Side-chain swaps in a minibinder against a RadC family protein

The target was a RadC family protein from Enterobacterales, possibly a single domain of it: LKETTCWVERTIQMVNYRLISLALTRVLYLNNQNQLIAGETLFTGTINRTEVHPREVIKRALYHNAAAVVLAHNHPSGEVTPSKADRLITERLVQALALVDIRVPDHLIIGGSQVFSFAEHGLL

The starting design was a 90-residue minibinder: RLLIFFVEFISPKGNPIFLDVVVDGRNVTATLSSSNEEDLEAIDVDEIVAEIQAVVEEFDDDDDDDDDELEAEIKKVLASIADRIIEKLQ

Co-folded model of the target and the binder:
């Protein structure tokens, strides 16, 4: 019970690159019927110097035979408002995935119990 | 109109477990992932989908305003499911 509610605090205390105050990137892969096929965690590094490489997202999406991908980032701060960098990388990913006929129905920013949806706010 | 839910668990041994749920209209799908396959065997994803499906079927497809209410009801069910999973993994 408390382990789940204190996840962010516990991950800050652990020596693990994936669990230290980094934005974790989760990608959900969907088929043509918007059914969930798989979910994966992709690390993007630190918030300030994250390099998201569209080719890696494309490679994993093609591996899963996805028709669409949903993107999600965790903001350990709890703040869910997308940064300018978040908006730019989202636009780049949408454009790159469109070249291989893969849709991006949404991008979600998760901060604790809060969620920001790009699609709900007209950014996608 | 996708509703998307993420539930992250930490098993008693410290392994993260992810339950991802996508609802498209009345179509509910979910996946469970973990680095520890034994934790995955203890959780029946089909039962989770069935519980969420029952909630979705209570709502009218034609009323777009119900999406906020549907989301709230699914969150309540997911919280109950999460509590049961955490207890089961103990």
């Amino acid at each position: 019970l408390k382990e789940t509610t204190c996840w962010v605090e516990r991950t800050i205390q652990m020596v693990n690159y994936r669990l230290i105050s980094l934005a974790l990137t989760r990608v959900l892969y969907l088929n043509n019927q918007n059914q969930l096929i798989a979910g994966e965690t992709l690390f993007t590094g630190t918030i300030n110097r994250t390099e998201v490489h569209p080719r890696e997202v494309i490679k994993r999406a093609l591996y899963h035979n996805a028709a669409a991908v949903v993107l999600a980032h965790n903001h350990p701060s709890g703040e869910v408002t997308p940064s300018k960098a978040d908006r730019l990388i989202t636009e780049r990913l949408v454009q790159a995935l469109a070249l291989v006929d893969i849709r991006v129905p949404d991008h979600l920013i998760i901060g604790g119990s809060q969620v920001f949806s790009f699609a709900e706010h007209g950014l996608l | 109109r996708l509703l998307i839910f993420f539930v992250e668990f930490i098993s008693p041994k410290g392994n993260p477990i992810f339950l991802d749920v996508v609802v498209d209209g009345r179509n509910v799908t979910a996946t469970l992932s973990s680095s520890n396959e034994e934790d995955l065997e203890a959780i029946d994803v089909d039962e989770i989908v069935a519980e969420i499906q029952a909630v979705v079927e209570e709502f009218d497809d034609d009323d777009d305003d119900d999406d906020d209410e549907l989301e709230a009801e699914i969150k309540k069910v997911l919280a109950s499911i999460a509590d049961r999973i955490i207890e089961k993994l103990q």

The site lay largely on the target's β-strands and the loop around its Asn34, and the binder met it with three strands of its own. On the first, Ile4 and Phe6 rested against a hydrophobic patch that included the target's Leu28, Val70, Ala72 and Leu108. On the second, Asp20 formed a salt bridge with the target's Arg26, and Asp24 hydrogen-bonded to its Asn34. The third ran past the target's Leu36.

All structures, and all judgments of whether binding rose, fell or held, were computed rather than measured. Each trial was made on, and compared with, the baseline, meaning the best design up to that point.

Trial 1. With binder Ile10 swapped to Tyr and Asp24 to Glu, predicted target affinity was lower than the baseline's. On the first strand, Tyr10 reached the target's Tyr17, where Ile10 had made no steady contact. The longer Glu24 still lay against the target's Asn34 but lost the hydrogen bond to it, and the pose shifted. That bond may have mattered more than the new aromatic contact, though the swaps were not tested separately. Neither was kept.

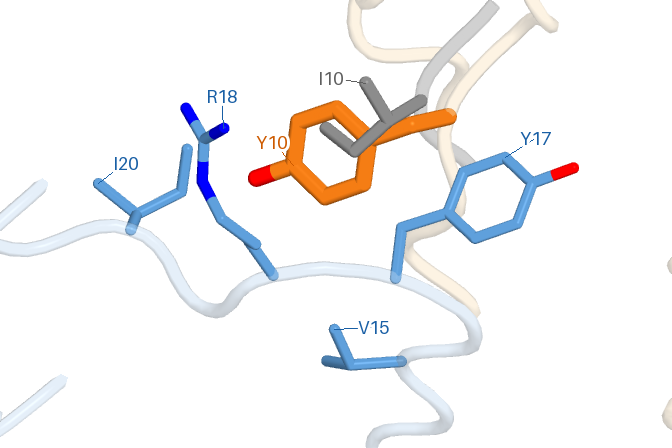
Ile10 to Tyr near target Val15, Tyr17, Arg18 and Ile20, with the old side chain gray, the new one orange and target residues blue. The close-ups each come from a single predicted structure, whose polar contacts are dashed; the description keeps to bonds found in a majority of the models.

Trial 2. In the Ser33 to Glu variant, the binder's predicted hold on the target was about the same. This third-strand position traded a hydrogen bond with the target's Arg26 for a salt bridge. Binder Ile10 and Phe18 picked up the target's Leu19 and Leu24, respectively, while Ile4 lost Leu108. Arg26 already had a partner in binder Asp20, so a second carboxylate may have added little. Ser33 stayed.

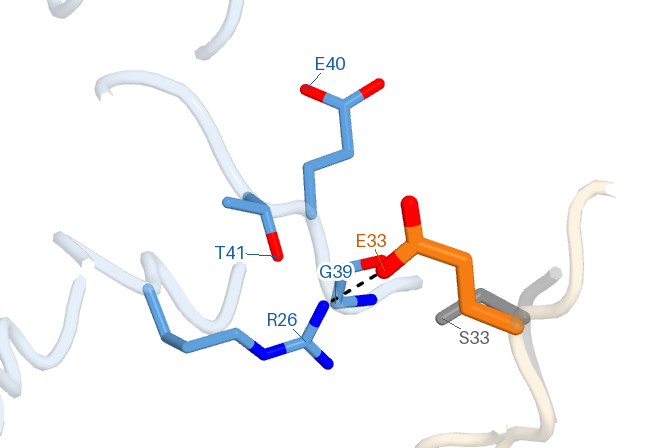
Ser33 to Glu, with target Arg26, Gly39, Glu40 and Thr41.

Trial 3. Modeling suggested that, upon swapping Leu2 to Met and Thr31 to Ala, the binder gained affinity for the target. Near the start of the first strand, Leu2 had touched only the target's Asn34, whereas the long, flexible Met2 also reached Thr4 and Leu30. On the third strand, Ala31 kept the target's Leu36 and added Ala38, perhaps because a small, nonpolar side chain allowed a closer approach. The pose shifted, and binder Ile4 lost the target's Leu108. Either swap could have driven the gain, and both entered the baseline.

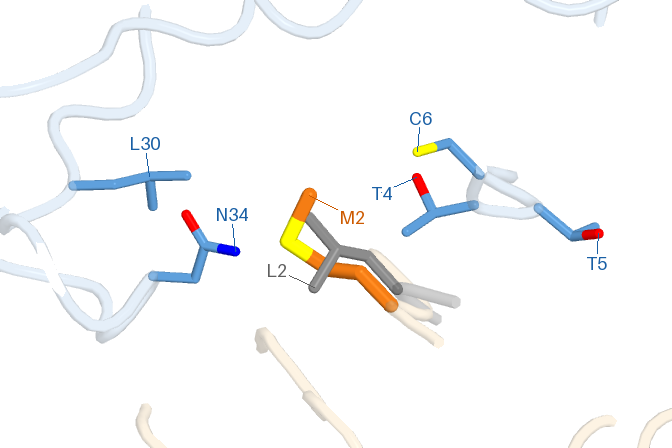
Leu2 to Met, with target Thr4, Thr5, Cys6, Leu30 and Asn34.

Trial 4. The mutant combining Pro12 to Leu with Asp20 to Asn was expected to bind far less avidly than the baseline. No reliable complex emerged, so only the old contacts offered clues. Pro12, in a binder loop, had made a backbone hydrogen bond to the target's Tyr17, while Asp20 had paired with Arg26 and rested on Leu28. Leucine would loosen the loop and neutral asparagine cannot form a salt bridge, so either might have been responsible. Both were dropped.

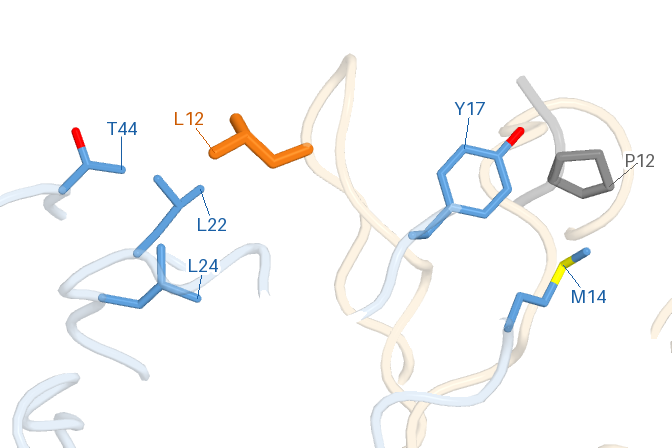
Pro12 to Leu, overlaid on the baseline pose near target Met14, Tyr17, Leu22 and Leu24.

Trial 5. For Pro12 to Ile together with Ala79 to Leu, predicted affinity was far below the baseline's. Again the binder could not be placed with confidence. Ala79, in its third helix, had only grazed the target's Gln13. Two large losses involving Pro12 suggested that its rigid ring helped shape the loop facing the target's Tyr17, although a second swap accompanied it each time. The baseline stood.

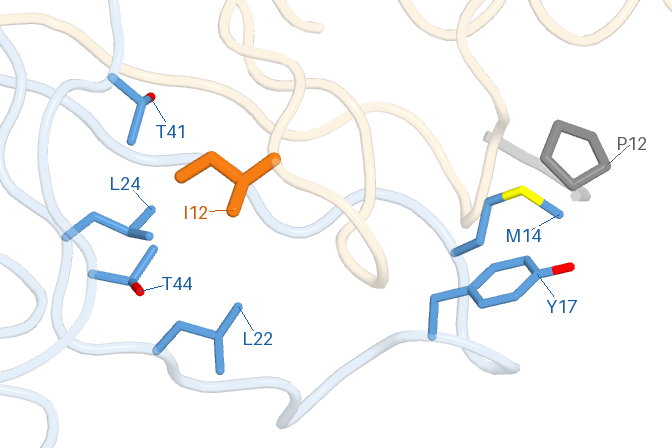
Pro12 to Ile, overlaid on the baseline pose near target Met14, Tyr17, Leu22 and Leu24.

Trial 6. In the Phe6 to Tyr variant, the modeled hold on the target was weaker. Phe6 had nestled among the target's Val8, Leu28, Ala72 and Leu108. In a shifted pose, Tyr6 lay against Trp7, Arg26 and Ile110 instead, and binder Ile4 regained Leu108. A hydroxyl is costly to bury without a hydrogen-bond partner, which probably made tyrosine a poor match for the nonpolar patch. Phe6 was retained.

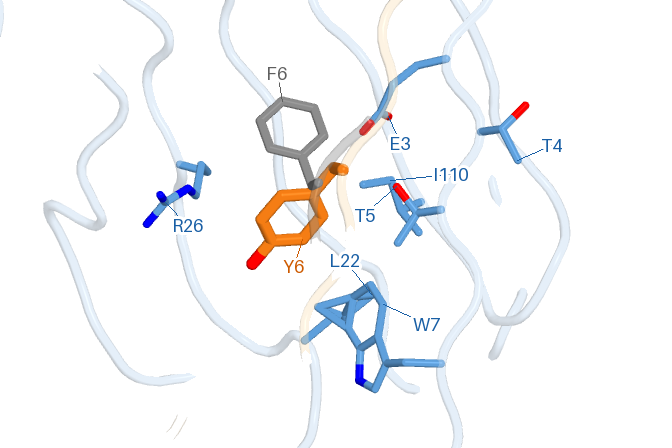
Phe6 to Tyr, with target residues including Trp7, Arg26 and Ile110.

Trial 7. Modeling suggested that, upon swapping Lys13 to Leu, the binder roughly retained its affinity. This loop lysine had only brushed the target's Tyr17, and leucine found no lasting partner. A hydrophobic side chain presumably gained nothing with no surface to bury against. The swap was set aside.

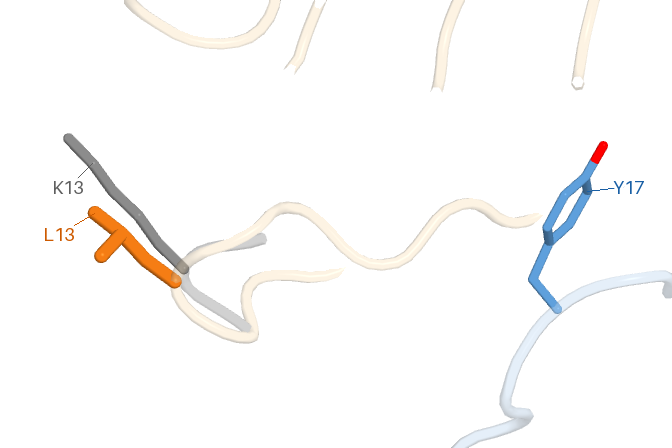
Lys13 to Leu, with target Tyr17.

Trial 8. The mutant carrying Ile10 to Leu and Ser11 to Arg was predicted to bind much less avidly than the baseline. It yielded no trustworthy pose. At the end of the first strand, Ile10 had leaned on the target's Tyr17, which Ser11 scarcely reached. Leucine lacks the β-branching that suits a strand, and arginine adds bulk and charge, but their effects could not be separated. Neither went forward.

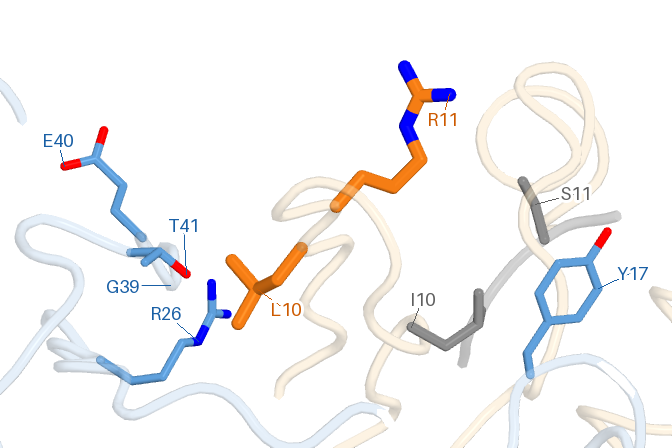
Ile10 to Leu and Ser11 to Arg, overlaid on the baseline pose near target Tyr17, Arg26 and Thr41.

Trial 9. With Met2 swapped to Thr and Ala30 to Met, computed affinity fell below the baseline's. The short Thr2 gave up methionine's packing against the target's Thr4, Leu30 and Asn34, merely skimming Thr4 and Thr5. On the third strand, Met30 was as marginal to the target's Leu36 as alanine had been. Binder Glu8 and Ile10 both gained the target's Leu19, without offsetting the loss. Reduced reach at position 2 was the likelier cause, though it was not isolated. Both swaps were discarded.

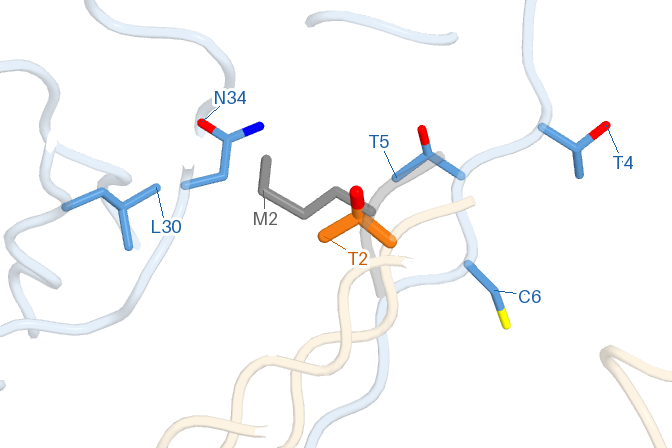
Met2 to Thr, with target Thr4, Thr5, Cys6, Leu30 and Asn34.

Trial 10. In the Ala82 to Leu variant, the computed hold on the target was essentially unchanged. The pose moved, and this third-helix position exchanged a glancing contact with the target's Thr11 for equally faint ones with Val8 and Arg10. It seemed too peripheral for added bulk to matter, and Ala82 remained.

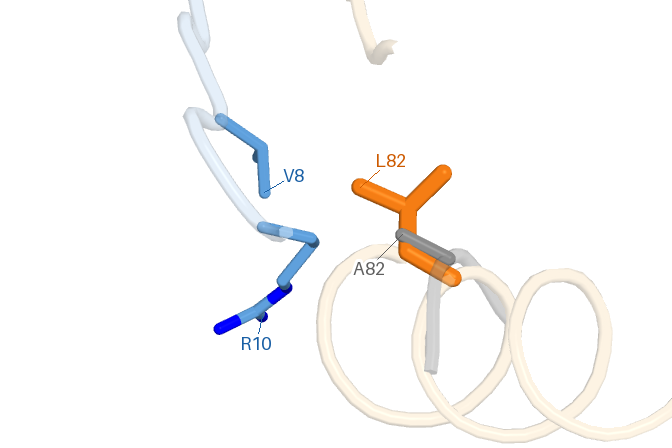
Ala82 to Leu, with target Val8 and Arg10.

Trial 11. Upon swapping Arg1 to Lys, the binder was modeled to keep about the same affinity. At the binder's N-terminus, Arg1 had hardly met the target's Thr5, whereas Lys1 formed a salt bridge with Glu3. As the pose shifted, binder Ile4 gained packing on the target's Thr4 and a backbone hydrogen bond with Cys6, which Phe6 also touched. Contacts between chain ends may be too mobile to contribute much. The swap was not adopted.

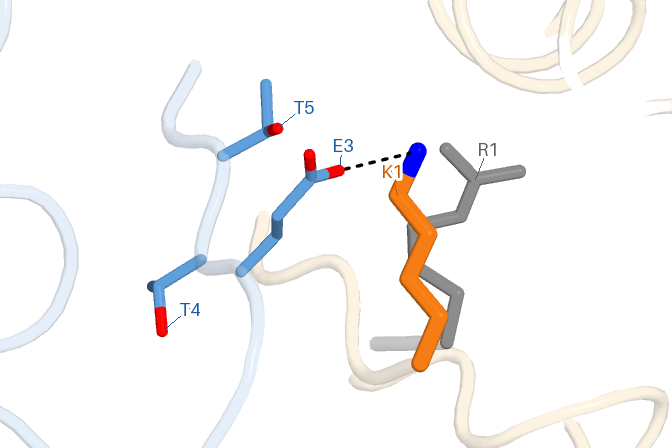
Arg1 to Lys, with target Glu3, Thr4 and Thr5.

Trial 12. The Ser33 to Thr mutant was expected to bind about as well as the baseline. In an altered pose, its hydrogen bond went to the backbone of the target's Gly39 rather than to Arg26. Serine, glutamate and threonine had each found a polar partner here, which suggested a tolerant position. Ser33 was left in place.

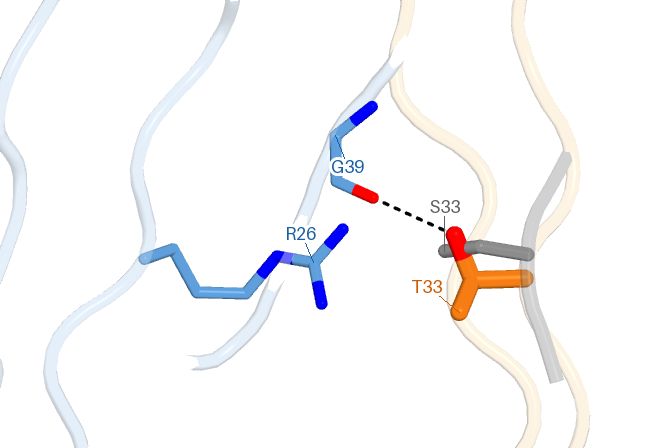
Ser33 to Thr, with target Arg26 and Gly39.

Trial 13. For Phe18 to Leu, predicted target affinity was similar to the baseline's. Both side chains lay against the target's Arg26 from the second strand, so an aromatic ring did not appear necessary. The pose shifted, bringing binder Arg1 into a salt bridge with the target's Glu3, Ile4 onto Thr4 and Phe6 onto Arg26, with no net benefit. Phe18 stayed.

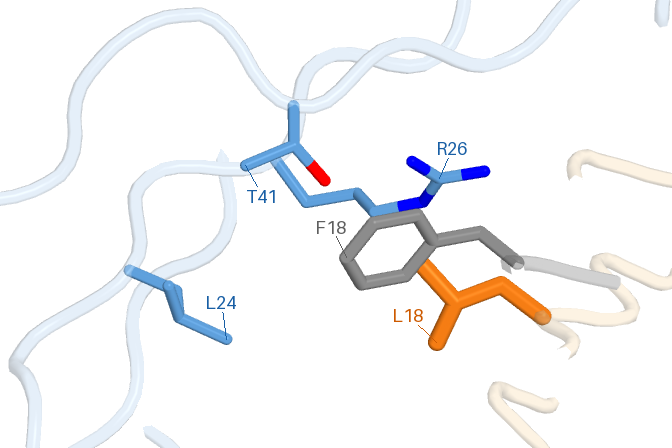
Phe18 to Leu, with target Leu24, Arg26 and Thr41.

Trial 14. In the Glu8 to Tyr variant, the predicted hold on the target hardly changed. Glu8, on the first strand, had packed against the target's Arg10 and formed a salt bridge with it. Tyr8 rested on Met14 instead, in a shifted pose where binder Ser33 switched its hydrogen bond from the target's Arg26 to the Gly39 backbone. The salt bridge thus seemed replaceable, but the baseline kept Glu8.

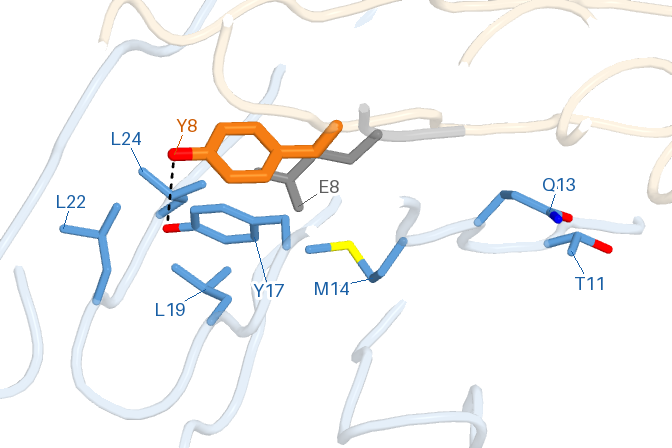
Glu8 to Tyr, with target residues including Met14, Tyr17 and Leu19.

Trial 15. Modeling suggested that, upon swapping Glu8 to Leu, the binder lost much of its affinity. No dependable pose was found. Leucine could not pair with the target's Arg10, but tyrosine had given up that salt bridge at no evident cost, so the old contacts did not explain the drop. Unlike either earlier residue, leucine has no polar group, which may have mattered. It was rejected.

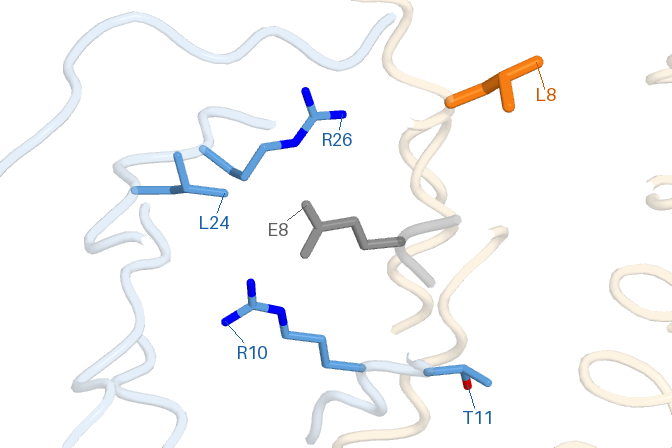
Glu8 to Leu, overlaid on the baseline pose near target Arg10, Thr11, Leu24 and Arg26.

Trial 16. The mutant with Glu8 to Phe and Ala30 to Lys was predicted to bind less avidly than the baseline. Phe8 lost the pairing with the target's Arg10 and only grazed Val8 and Glu9, while Lys30, like alanine, made little contact with Leu36. Binder Ser33 also lost its hydrogen bond to the target's Arg26. This fitted a dislike of wholly nonpolar side chains at position 8, although Lys30 could have contributed. Neither swap was kept.

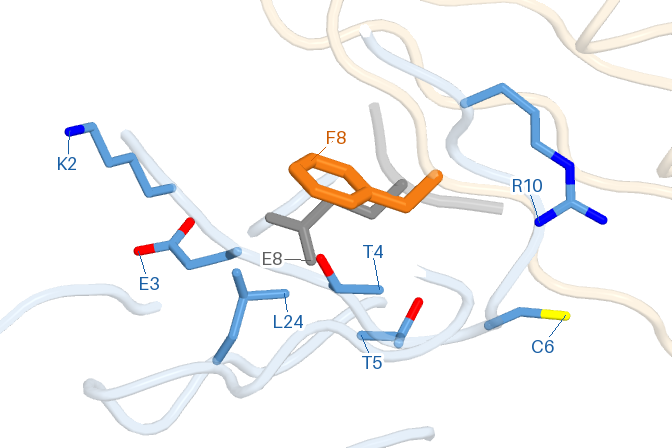
Glu8 to Phe, with target residues including Cys6, Arg10 and Leu24.

Trial 17. With Glu8 swapped to Asn, predicted target affinity was higher than the baseline's. The salt bridge to the target's Arg10 disappeared, and in the new pose both Asn8 and binder Ile10 settled against Ile20, on a target helix. Binder Ser33 moved its hydrogen bond from the target's Arg26 to the Gly39 backbone. A compact, neutral but polar side chain may have let the helix fit against the strand, as the larger ones had not. Asn8 joined the baseline.

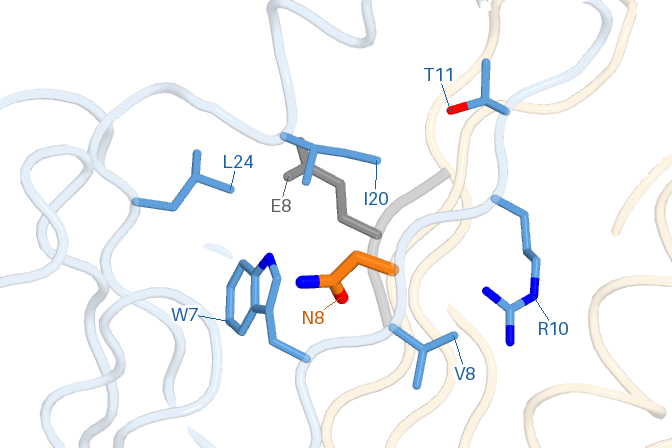
Glu8 to Asn, with target residues including Arg10, Ile20 and Leu24.

Trial 18. In the variant pairing Ile10 to Pro with Ser33 to Glu, the modeled hold on the target was far weaker. The complex could not be confidently modeled. Ile10 had packed against the target's Ile20, and Ser33 had bonded to the Gly39 backbone. Proline lacks the amide hydrogen used in strand pairing and was the likelier culprit, since Glu33 alone had been tolerated, albeit on an earlier baseline. Both were dropped.

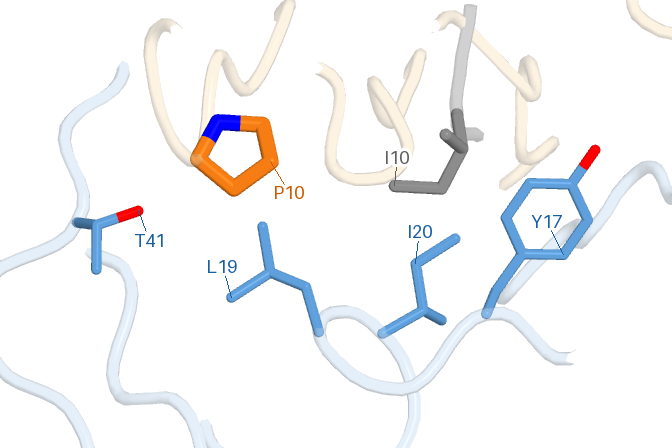
Ile10 to Pro, overlaid on the baseline pose near target Tyr17, Leu19, Ile20 and Thr41.

Trial 19. Modeling suggested that, upon swapping Thr29 to Ser, the binder's affinity stayed about level. Both third-strand residues lay against the target's Gln35 and Leu36 and hydrogen-bonded to the Leu36 backbone, so threonine's methyl group seemed dispensable. The pose shifted, with binder Arg1 meeting the target's Glu9, Ile4 making a backbone hydrogen bond with Thr11, and Phe6 reaching Ile12, to no clear advantage. Thr29 was retained.

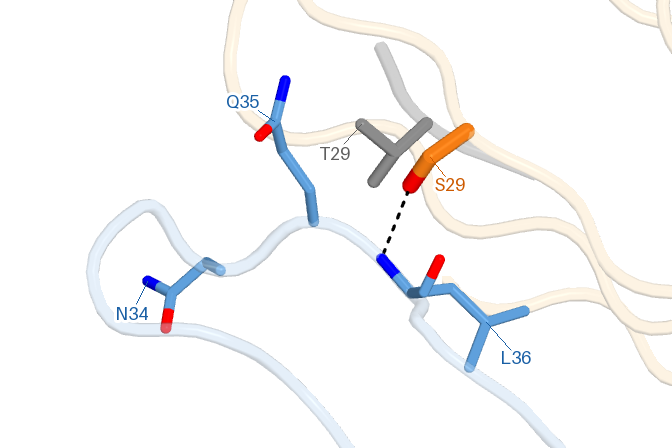
Thr29 to Ser, with target Asn34, Gln35 and Leu36.

The best design overall came from trial 17 and carried Leu2 to Met, Glu8 to Asn and Thr31 to Ala: RMLIFFVNFISPKGNPIFLDVVVDGRNVTAALSSSNEEDLEAIDVDEIVAEIQAVVEEFDDDDDDDDDELEAEIKKVLASIADRIIEKLQ

It was predicted to bind far better than the starting design, with a confidently modeled interface.

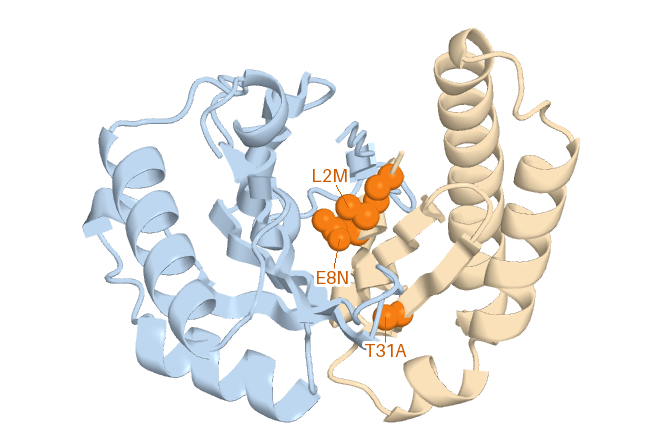
The final complex, with the target pale blue, the binder pale orange and the side chains that differ from the start as orange spheres.

Against this target, the predictions favored a mostly nonpolar first strand: a long side chain such as Met2 reaching the target's Leu30 and Asn34, Ile4 on Val70, and Phe6 on Leu28, Ala72 and Leu108. Farther along, they favored a small, neutral, polar Asn8 beside Ile10, both against the target's Ile20.

On the second strand, the favored design placed Pro16 on the target's Leu19, Phe18 on Leu24 and Arg26, and Val22 on Leu36; leucine served about as well at position 18. Short acidic residues supplied the polar links, Asp20 to the target's Arg26 and Asp24 to its Asn34, though neither was tested alone. The third strand was best served by small side chains: Ala31 against the target's Leu36 and Ala38, and hydroxyls at positions 29 and 33 for its Leu36 and Gly39 backbone.

The predictions disfavored tyrosine at binder position 6 and leucine at position 8. On the less certain evidence of paired swaps, they also argued against shortening Met2, placing phenylalanine at position 8, or replacing Ile10 or Pro12. New salt bridges at positions 1 and 33, and leucines at the peripheral positions 13 and 82, brought no predicted gain.